Reading an antibody interface on an anti-sigma factor antagonist, one substitution at a time

The surface that the binder covers is a patch of helices and loops, rich in lysine and arginine but broken up by greasy and aromatic side chains and a few acidic ones. It belongs to an anti-sigma factor antagonist from an unclassified member of the Lentisphaerota, and the sequence used may be a single domain of the protein. Proteins of this family help bacteria control transcription by binding anti-sigma factors. The binder is an antibody Fv, a heavy-chain and a light-chain variable domain. The structures and binding effects described here were all computed; none was measured in a laboratory.

Target sequence: MSFQSKNMIQVSKRLDASNVGEFKTESLSSLKNEKKGIIINFSETTFLDSAGLGALVSILKMAAQSDNKKIALASLSKQVRQIFELTKLYRLFDIFDTVEEAQAFLEK

Starting binder, heavy chain then light chain: VH: EVQLVQSGAEVKKPGSSVKVSCKASGYTSTNVLINWVRQAPGQGLEWMGEIFPKWGSPFYAQKFQGRVTITADKSTSTAYMELSSLRSEDTAVYYCARAERPSSFFLGFSYWGQGTTVTVSS VL: DIQMTQSPSSLSASVGDRVTITCRISENIFLGLAWYQQKPGKAPKLLIYAASNLEDGVPSRFSGSGSGTDFTLTISSLQPEDFATYYCQHNFVPPLTFGQGTKLEIK

Residues are numbered sequentially along each chain as shown, not by an antibody numbering scheme. In the starting model, heavy-chain Trp55 lay across the target's Leu76, Arg81, Phe84, Glu85, Tyr90 and Ile95. The third heavy-chain loop reached the target's Leu60 and the stretch from Arg91 to Asp94, while the light chain met Arg91. Each design below was compared with the parent, meaning the best design up to that point.

The first design put tyrosine in place of heavy-chain Phe52 and leucine in place of heavy-chain Phe106. Phe52, in the second heavy-chain loop, rested on the target's Tyr90; Phe106, in the third, had no steady contact with the target. Together, the two substitutions were predicted to improve binding, and both were carried forward into a new parent. Tyr52 kept the contact with Tyr90, and Leu106 made only a slight one with the target's Ala64. Light-chain Phe30 now met the target's Lys61 and Gln65, and light-chain Phe92 also reached Lys61. The gain may owe something to these extra light-chain contacts, but the pair was not separated.

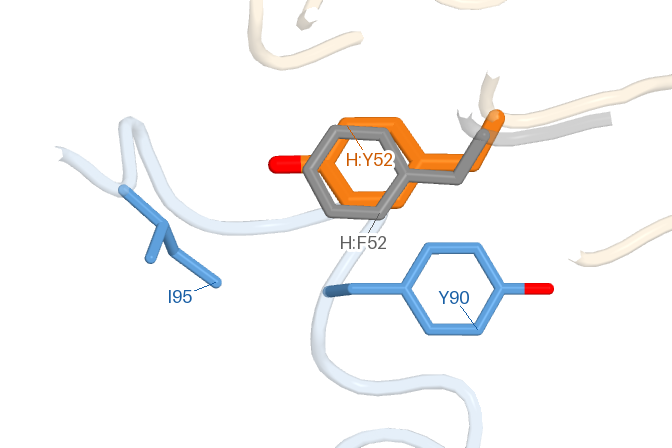
Tyrosine (orange) in place of heavy-chain Phe52 (gray), with the target's Tyr90 and Ile95 in blue. Dashes in these pictures mark polar contacts in a single prediction; a bond that most other predictions lack is treated as absent in the text.

The second design changed the light chain twice, with tryptophan in place of Phe30 and asparagine in place of Pro94. Phe30 touched the target's Lys61 and Gln65, and Pro94 sat against its Arg91. Light-chain Trp30 with Asn94 — predicted call: no real difference. The parent was kept. Both new residues held the contacts of the old ones, which probably explains the level result, although a hydrogen bond from heavy-chain Tyr27 to the target's Lys108 disappeared.

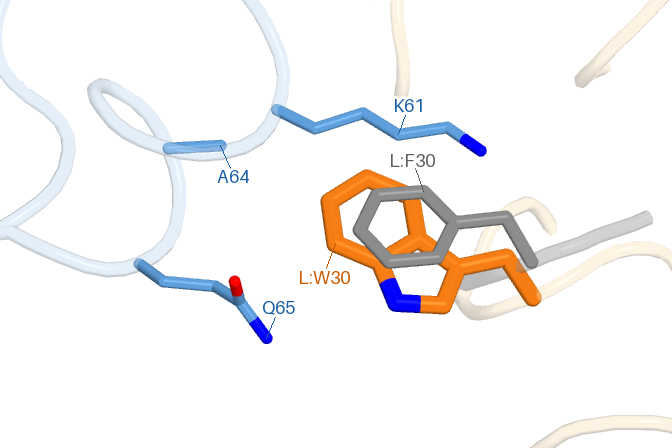
Tryptophan in place of light-chain Phe30, shown with the target's Lys61, Ala64 and Gln65.

Evaluated third was a single substitution, aspartate in place of light-chain Val93, a residue that only grazed the target's Arg91. This binder was predicted to bind about as strongly as the parent, which therefore stayed in place. Asp93 has a charge opposite to that of Arg91, yet its contact was as slight as valine's and no salt bridge formed. That is probably why so little changed.

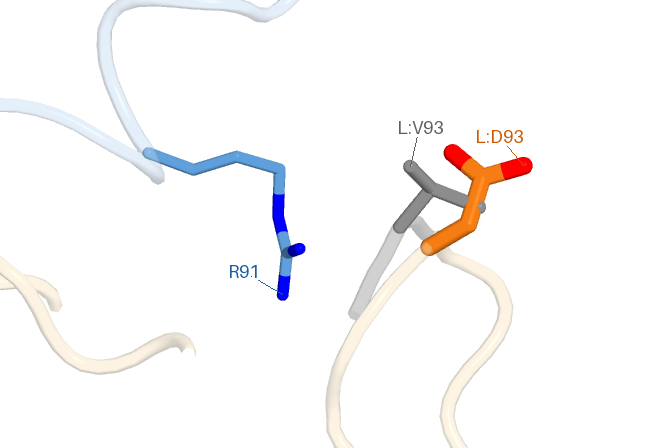
Aspartate in place of light-chain Val93, shown with the target's Arg91.

The fourth design combined histidine in place of heavy-chain Asn31 with threonine in place of light-chain Asn91. The side chain of Asn31 made a hydrogen bond to the backbone of the target's Ile95, while light-chain Asn91 had a slight contact with Arg91. The variant with His31 and Thr91 probably binds far less strongly, by prediction, and neither substitution was kept. Neither new residue held a steady contact with the target, and the bond from heavy-chain Tyr27 to Lys108 was lost as well. Losing the Asn31 hydrogen bond is a likely contributor, but the two substitutions cannot be told apart.

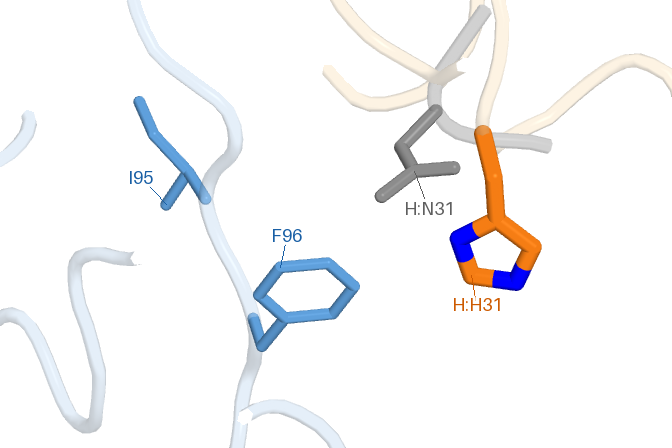
Histidine in place of heavy-chain Asn31, shown with the target's Ile95 and Phe96.

The fifth design placed threonine at heavy-chain Pro58 and tryptophan at light-chain Phe92. Pro58 brushed the target's Tyr90. Phe92 lay against Lys61, and its backbone formed a hydrogen bond to Arg91. The pair was predicted to improve binding, and both substitutions joined the parent. Thr58 made light contact with Lys88 as well as Tyr90. Trp92 stayed on Lys61 but lost the backbone bond to Arg91, so the contacts do not clearly account for the gain. Tryptophan's larger aromatic surface may have helped.

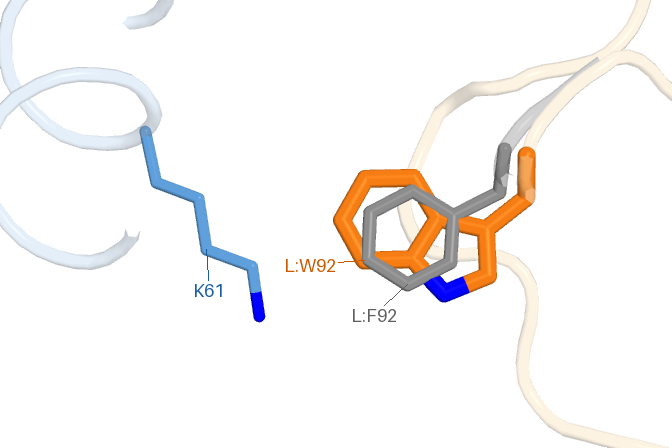
Tryptophan in place of light-chain Phe92, shown with the target's Lys61.

The sixth design had methionine in place of heavy-chain Asn31 and aspartate in place of heavy-chain Ser103. Asn31 still held the backbone of the target's Ile95. Ser103 touched Phe93 and made hydrogen bonds to Asp94 through both its backbone and its side chain. Heavy-chain Met31 with Asp103 — predicted call: much worse. The parent was unchanged. The model did not settle on a reliable placement for this binder, so its new contacts cannot be read. One plausible factor is that Asp103 would bring a negative charge close to the target's own Asp94.

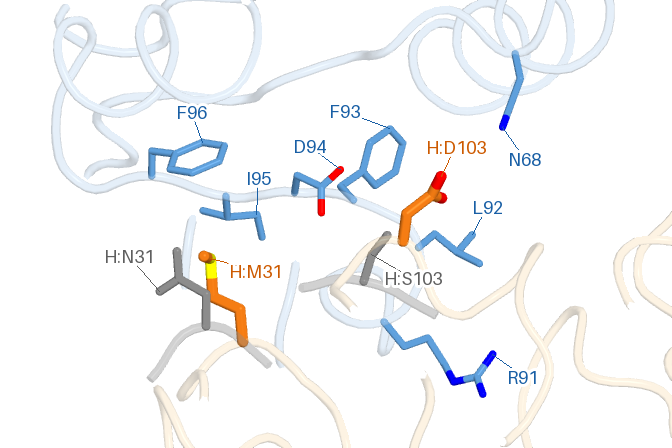
Aspartate in place of heavy-chain Ser103 and methionine in place of heavy-chain Asn31, shown with the target's Asn68 and its residues from Arg91 to Phe96.

Evaluated seventh were aspartate in place of heavy-chain Tyr52 and serine in place of heavy-chain Arg101. Tyr52 rested on the target's Tyr90, and Arg101 reached across to its Phe105. This binder was predicted to bind far more weakly than the parent, so both substitutions were dropped. Again the modelled placement was too uncertain to show what replaced the old contacts. Both substitutions removed a large side chain, which probably cost contact area, but their shares in the loss are unknown.

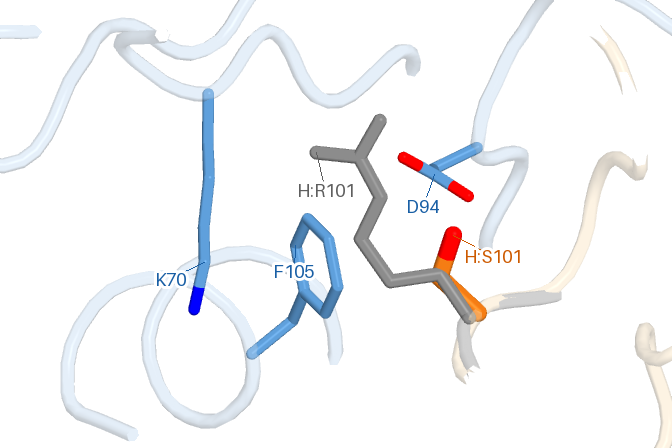
Serine in place of heavy-chain Arg101, with the variant laid onto the earlier design's pose and the target's Lys70, Asp94 and Phe105 shown.

The eighth design returned to heavy-chain Tyr52, this time with serine, and added leucine in place of heavy-chain Phe59. Tyr52 was in contact with the target's Tyr90, and Phe59 with its Lys88. The Ser52 and Leu59 variant probably binds less strongly, according to the prediction, and the parent stood. Ser52 still met Tyr90, but Leu59 left Lys88 for a faint contact with Arg91. Further contacts went too: Trp55 with Leu76, the hydrogen bond from heavy-chain Ser57 to Glu85, and a backbone bond between heavy-chain Ser104 and Arg91. The smaller side chains probably supported the loop less well.

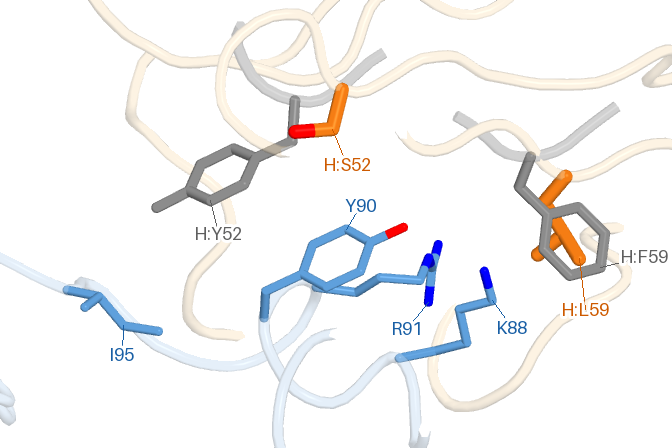
Serine in place of heavy-chain Tyr52 and leucine in place of heavy-chain Phe59, shown with the target's Lys88, Tyr90, Arg91 and Ile95.

The ninth design made one substitution, leucine in place of light-chain Pro94, which sat against the target's Arg91. It was predicted to improve binding, and Leu94 entered the parent. With no companion substitution, the gain belongs to this position. Leu94 touched Lys88 as well as Arg91, and the backbones of light-chain Asn91 and Trp92 both formed hydrogen bonds to Arg91. Heavy-chain Arg101 also came to rest on Lys70. Leucine's larger greasy side chain probably covered more of the target than proline's.

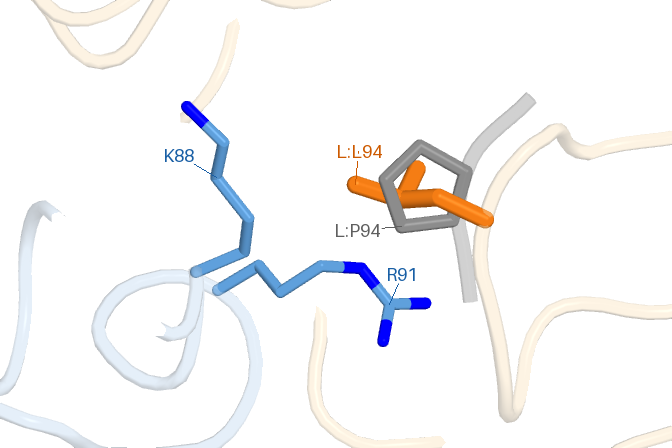
Leucine in place of light-chain Pro94, shown with the target's Lys88 and Arg91.

The tenth design tested the same position again, with tryptophan in place of light-chain Leu94, the residue touching Lys88 and Arg91. Light-chain Trp94 — predicted call: worse. Leu94 was retained. Tryptophan met the same two target residues, and heavy-chain Pro102 and Leu106 even gained contacts with Asp94 and Ala64, while heavy-chain Lys54 lost its contact with Ile95. These contacts do not readily explain the drop, though tryptophan may simply be too bulky here.

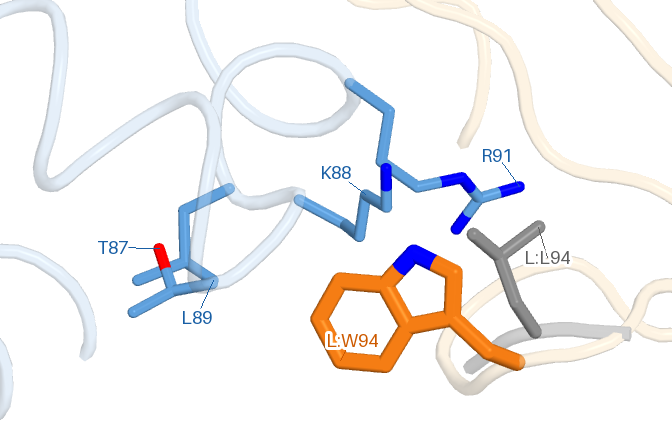
Tryptophan in place of light-chain Leu94, shown with the target's Thr87, Lys88, Leu89 and Arg91.

Evaluated eleventh were glutamate in place of heavy-chain Trp55 and valine in place of heavy-chain Ser103. Trp55 covered the target's Leu76, Arg81, Phe84, Glu85, Tyr90 and Ile95; Ser103 touched Leu92 and Phe93 and was hydrogen-bonded to Asp94. This binder was predicted to bind far more weakly than the parent, which remained as it was. It settled on the target differently, with Glu55 out of steady contact and Val103 against Leu60. A small charged side chain probably cannot replace tryptophan's broad aromatic surface, but the valine may share the blame.

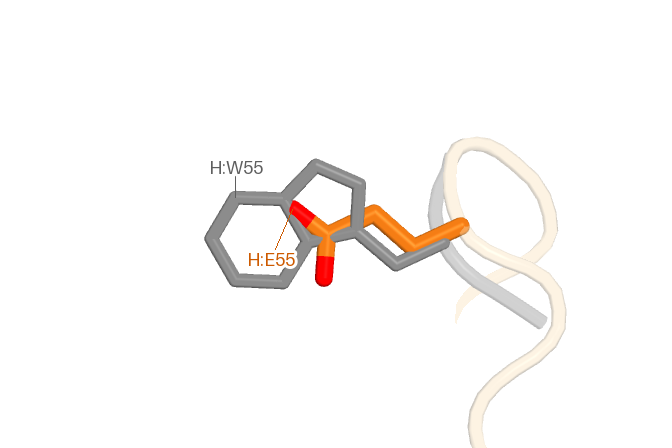
Glutamate in place of heavy-chain Trp55, with the old binder laid onto the new pose; no target residue is close enough to be drawn.

The twelfth design carried only isoleucine in place of heavy-chain Phe105, which touched the target's Leu60, Ala64 and Leu92. The Ile105 variant probably binds about as strongly, by prediction, and the parent was kept. Isoleucine held on to Leu92 and met Arg91, but gave up Leu60 and Ala64. It is still a sizeable greasy side chain, which is probably why it was tolerated.

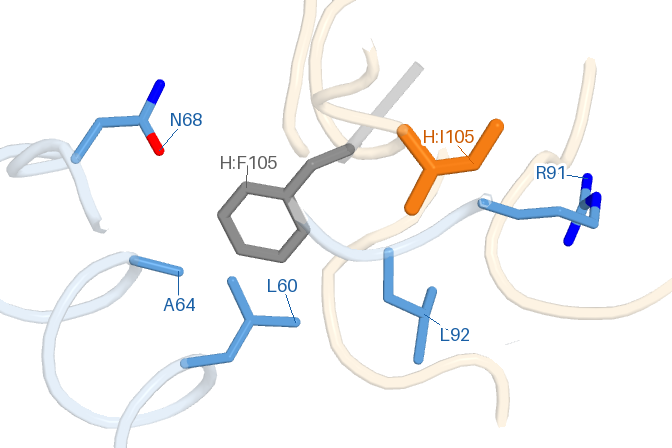
Isoleucine in place of heavy-chain Phe105, shown with the target's Leu60, Ala64, Asn68, Arg91 and Leu92.

The thirteenth design put tyrosine in place of heavy-chain Glu50, which in the parent had only a slight contact with the target's Arg91. The substitution was predicted to have almost no effect on binding, and Glu50 stayed. Tyr50 gained a hydrogen bond to Tyr90 and contacts with both Tyr90 and Arg91. Giving up a negative charge near Arg91 may have offset those gains.

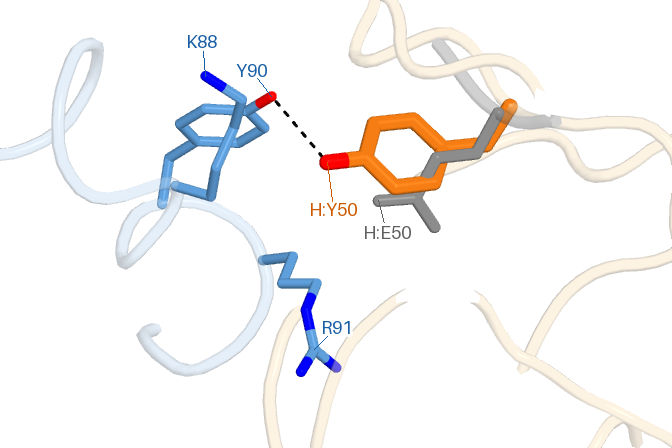
Tyrosine in place of heavy-chain Glu50, shown with the target's Lys88, Tyr90 and Arg91.

The fourteenth design joined tyrosine in place of heavy-chain Arg101 to phenylalanine in place of light-chain Leu31. Arg101 lay against the target's Lys70 and Phe105, while Leu31 grazed Gln65. Heavy-chain Tyr101 with light-chain Phe31 — predicted call: much worse. Neither was kept. Tyr101 met the same target residues as arginine, and Phe31 touched Gln65 more fully. The losses were a backbone bond from light-chain Asn91 to Arg91 and the contact between heavy-chain Lys54 and Ile95. They seem too modest to explain so large a fall.

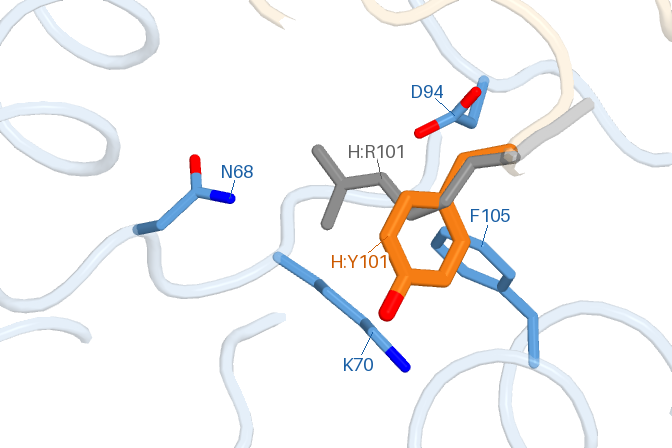
Tyrosine in place of heavy-chain Arg101, shown with the target's Asn68, Lys70, Asp94 and Phe105.

Evaluated fifteenth were glutamate in place of heavy-chain Trp55 and glutamine in place of heavy-chain Phe105. Trp55 covered its six target residues, and Phe105 touched Leu60, Ala64 and Leu92. This binder was predicted to bind far more weakly than the parent, and both substitutions were discarded. It took up a different placement, in which neither new residue kept a steady contact. Two large aromatic side chains had given way to polar ones, which probably suited these greasy contacts poorly.

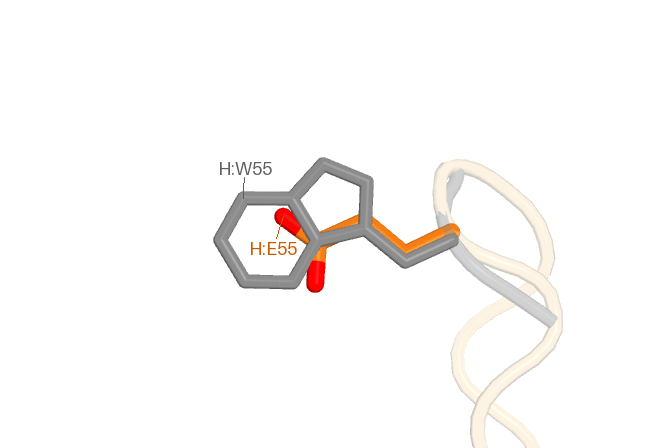
Glutamate in place of heavy-chain Trp55, here paired with glutamine at Phe105, with the old binder laid onto the new pose; no target residue is close enough to be drawn.

The sixteenth design had aspartate in place of heavy-chain Trp55 and glutamate in place of light-chain Val93. Trp55 held the same broad contact, and Val93 only grazed Arg91. The Asp55 and Glu93 variant probably binds less strongly, again by prediction, so the parent was retained. Glu93 formed a salt bridge with the target's Lys88, but Asp55 had no steady contact and the binder shifted its placement. The new charge pair apparently did not make up for the lost tryptophan.

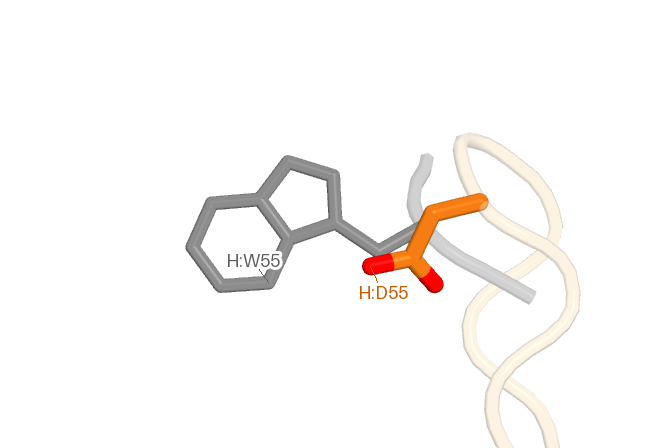
Aspartate in place of heavy-chain Trp55, with the old binder laid onto the new pose; no target residue is close enough to be drawn.

The best design overall was therefore the parent formed at the ninth step. It carried heavy-chain Tyr52, Thr58 and Leu106 and light-chain Trp92 and Leu94, and was predicted to bind far more strongly than the starting binder.

Best binder, heavy chain then light chain: VH: EVQLVQSGAEVKKPGSSVKVSCKASGYTSTNVLINWVRQAPGQGLEWMGEIYPKWGSTFYAQKFQGRVTITADKSTSTAYMELSSLRSEDTAVYYCARAERPSSFLLGFSYWGQGTTVTVSS VL: DIQMTQSPSSLSASVGDRVTITCRISENIFLGLAWYQQKPGKAPKLLIYAASNLEDGVPSRFSGSGSGTDFTLTISSLQPEDFATYYCQHNWVLPLTFGQGTKLEIK

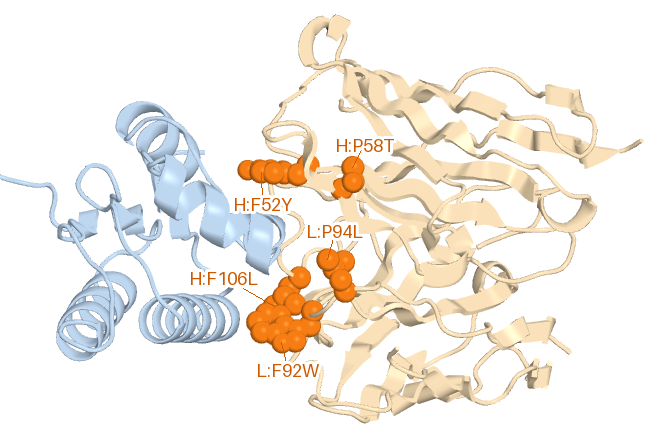
The whole final complex, with the target in pale blue, the binder in pale orange, and the side chains that differ from the start as orange spheres.

For this target, the predictions favored a large aromatic residue at heavy-chain 55, where tryptophan covered Tyr90, Ile95 and their neighbors. All three designs with an acid there lost ground, though each carried a second substitution. Heavy-chain 52 favored an aromatic over aspartate or serine, and heavy-chain 105 accepted phenylalanine or isoleucine; glutamine there was tried only alongside the loss of Trp55. Asparagine at heavy-chain 31, serine at 103 and arginine at 101 are best kept, since every design that replaced them fell, but always in company. On the light chain, the predictions favored an aromatic at 30, tryptophan at 92 and, most clearly, leucine at 94, where proline and tryptophan each compared less well in single substitutions. Heavy-chain 50 and light-chain 93 looked tolerant, so they offered little to gain. The main things to avoid were acids at heavy-chain 55 and the loss of the polar contacts to Ile95 and Asp94.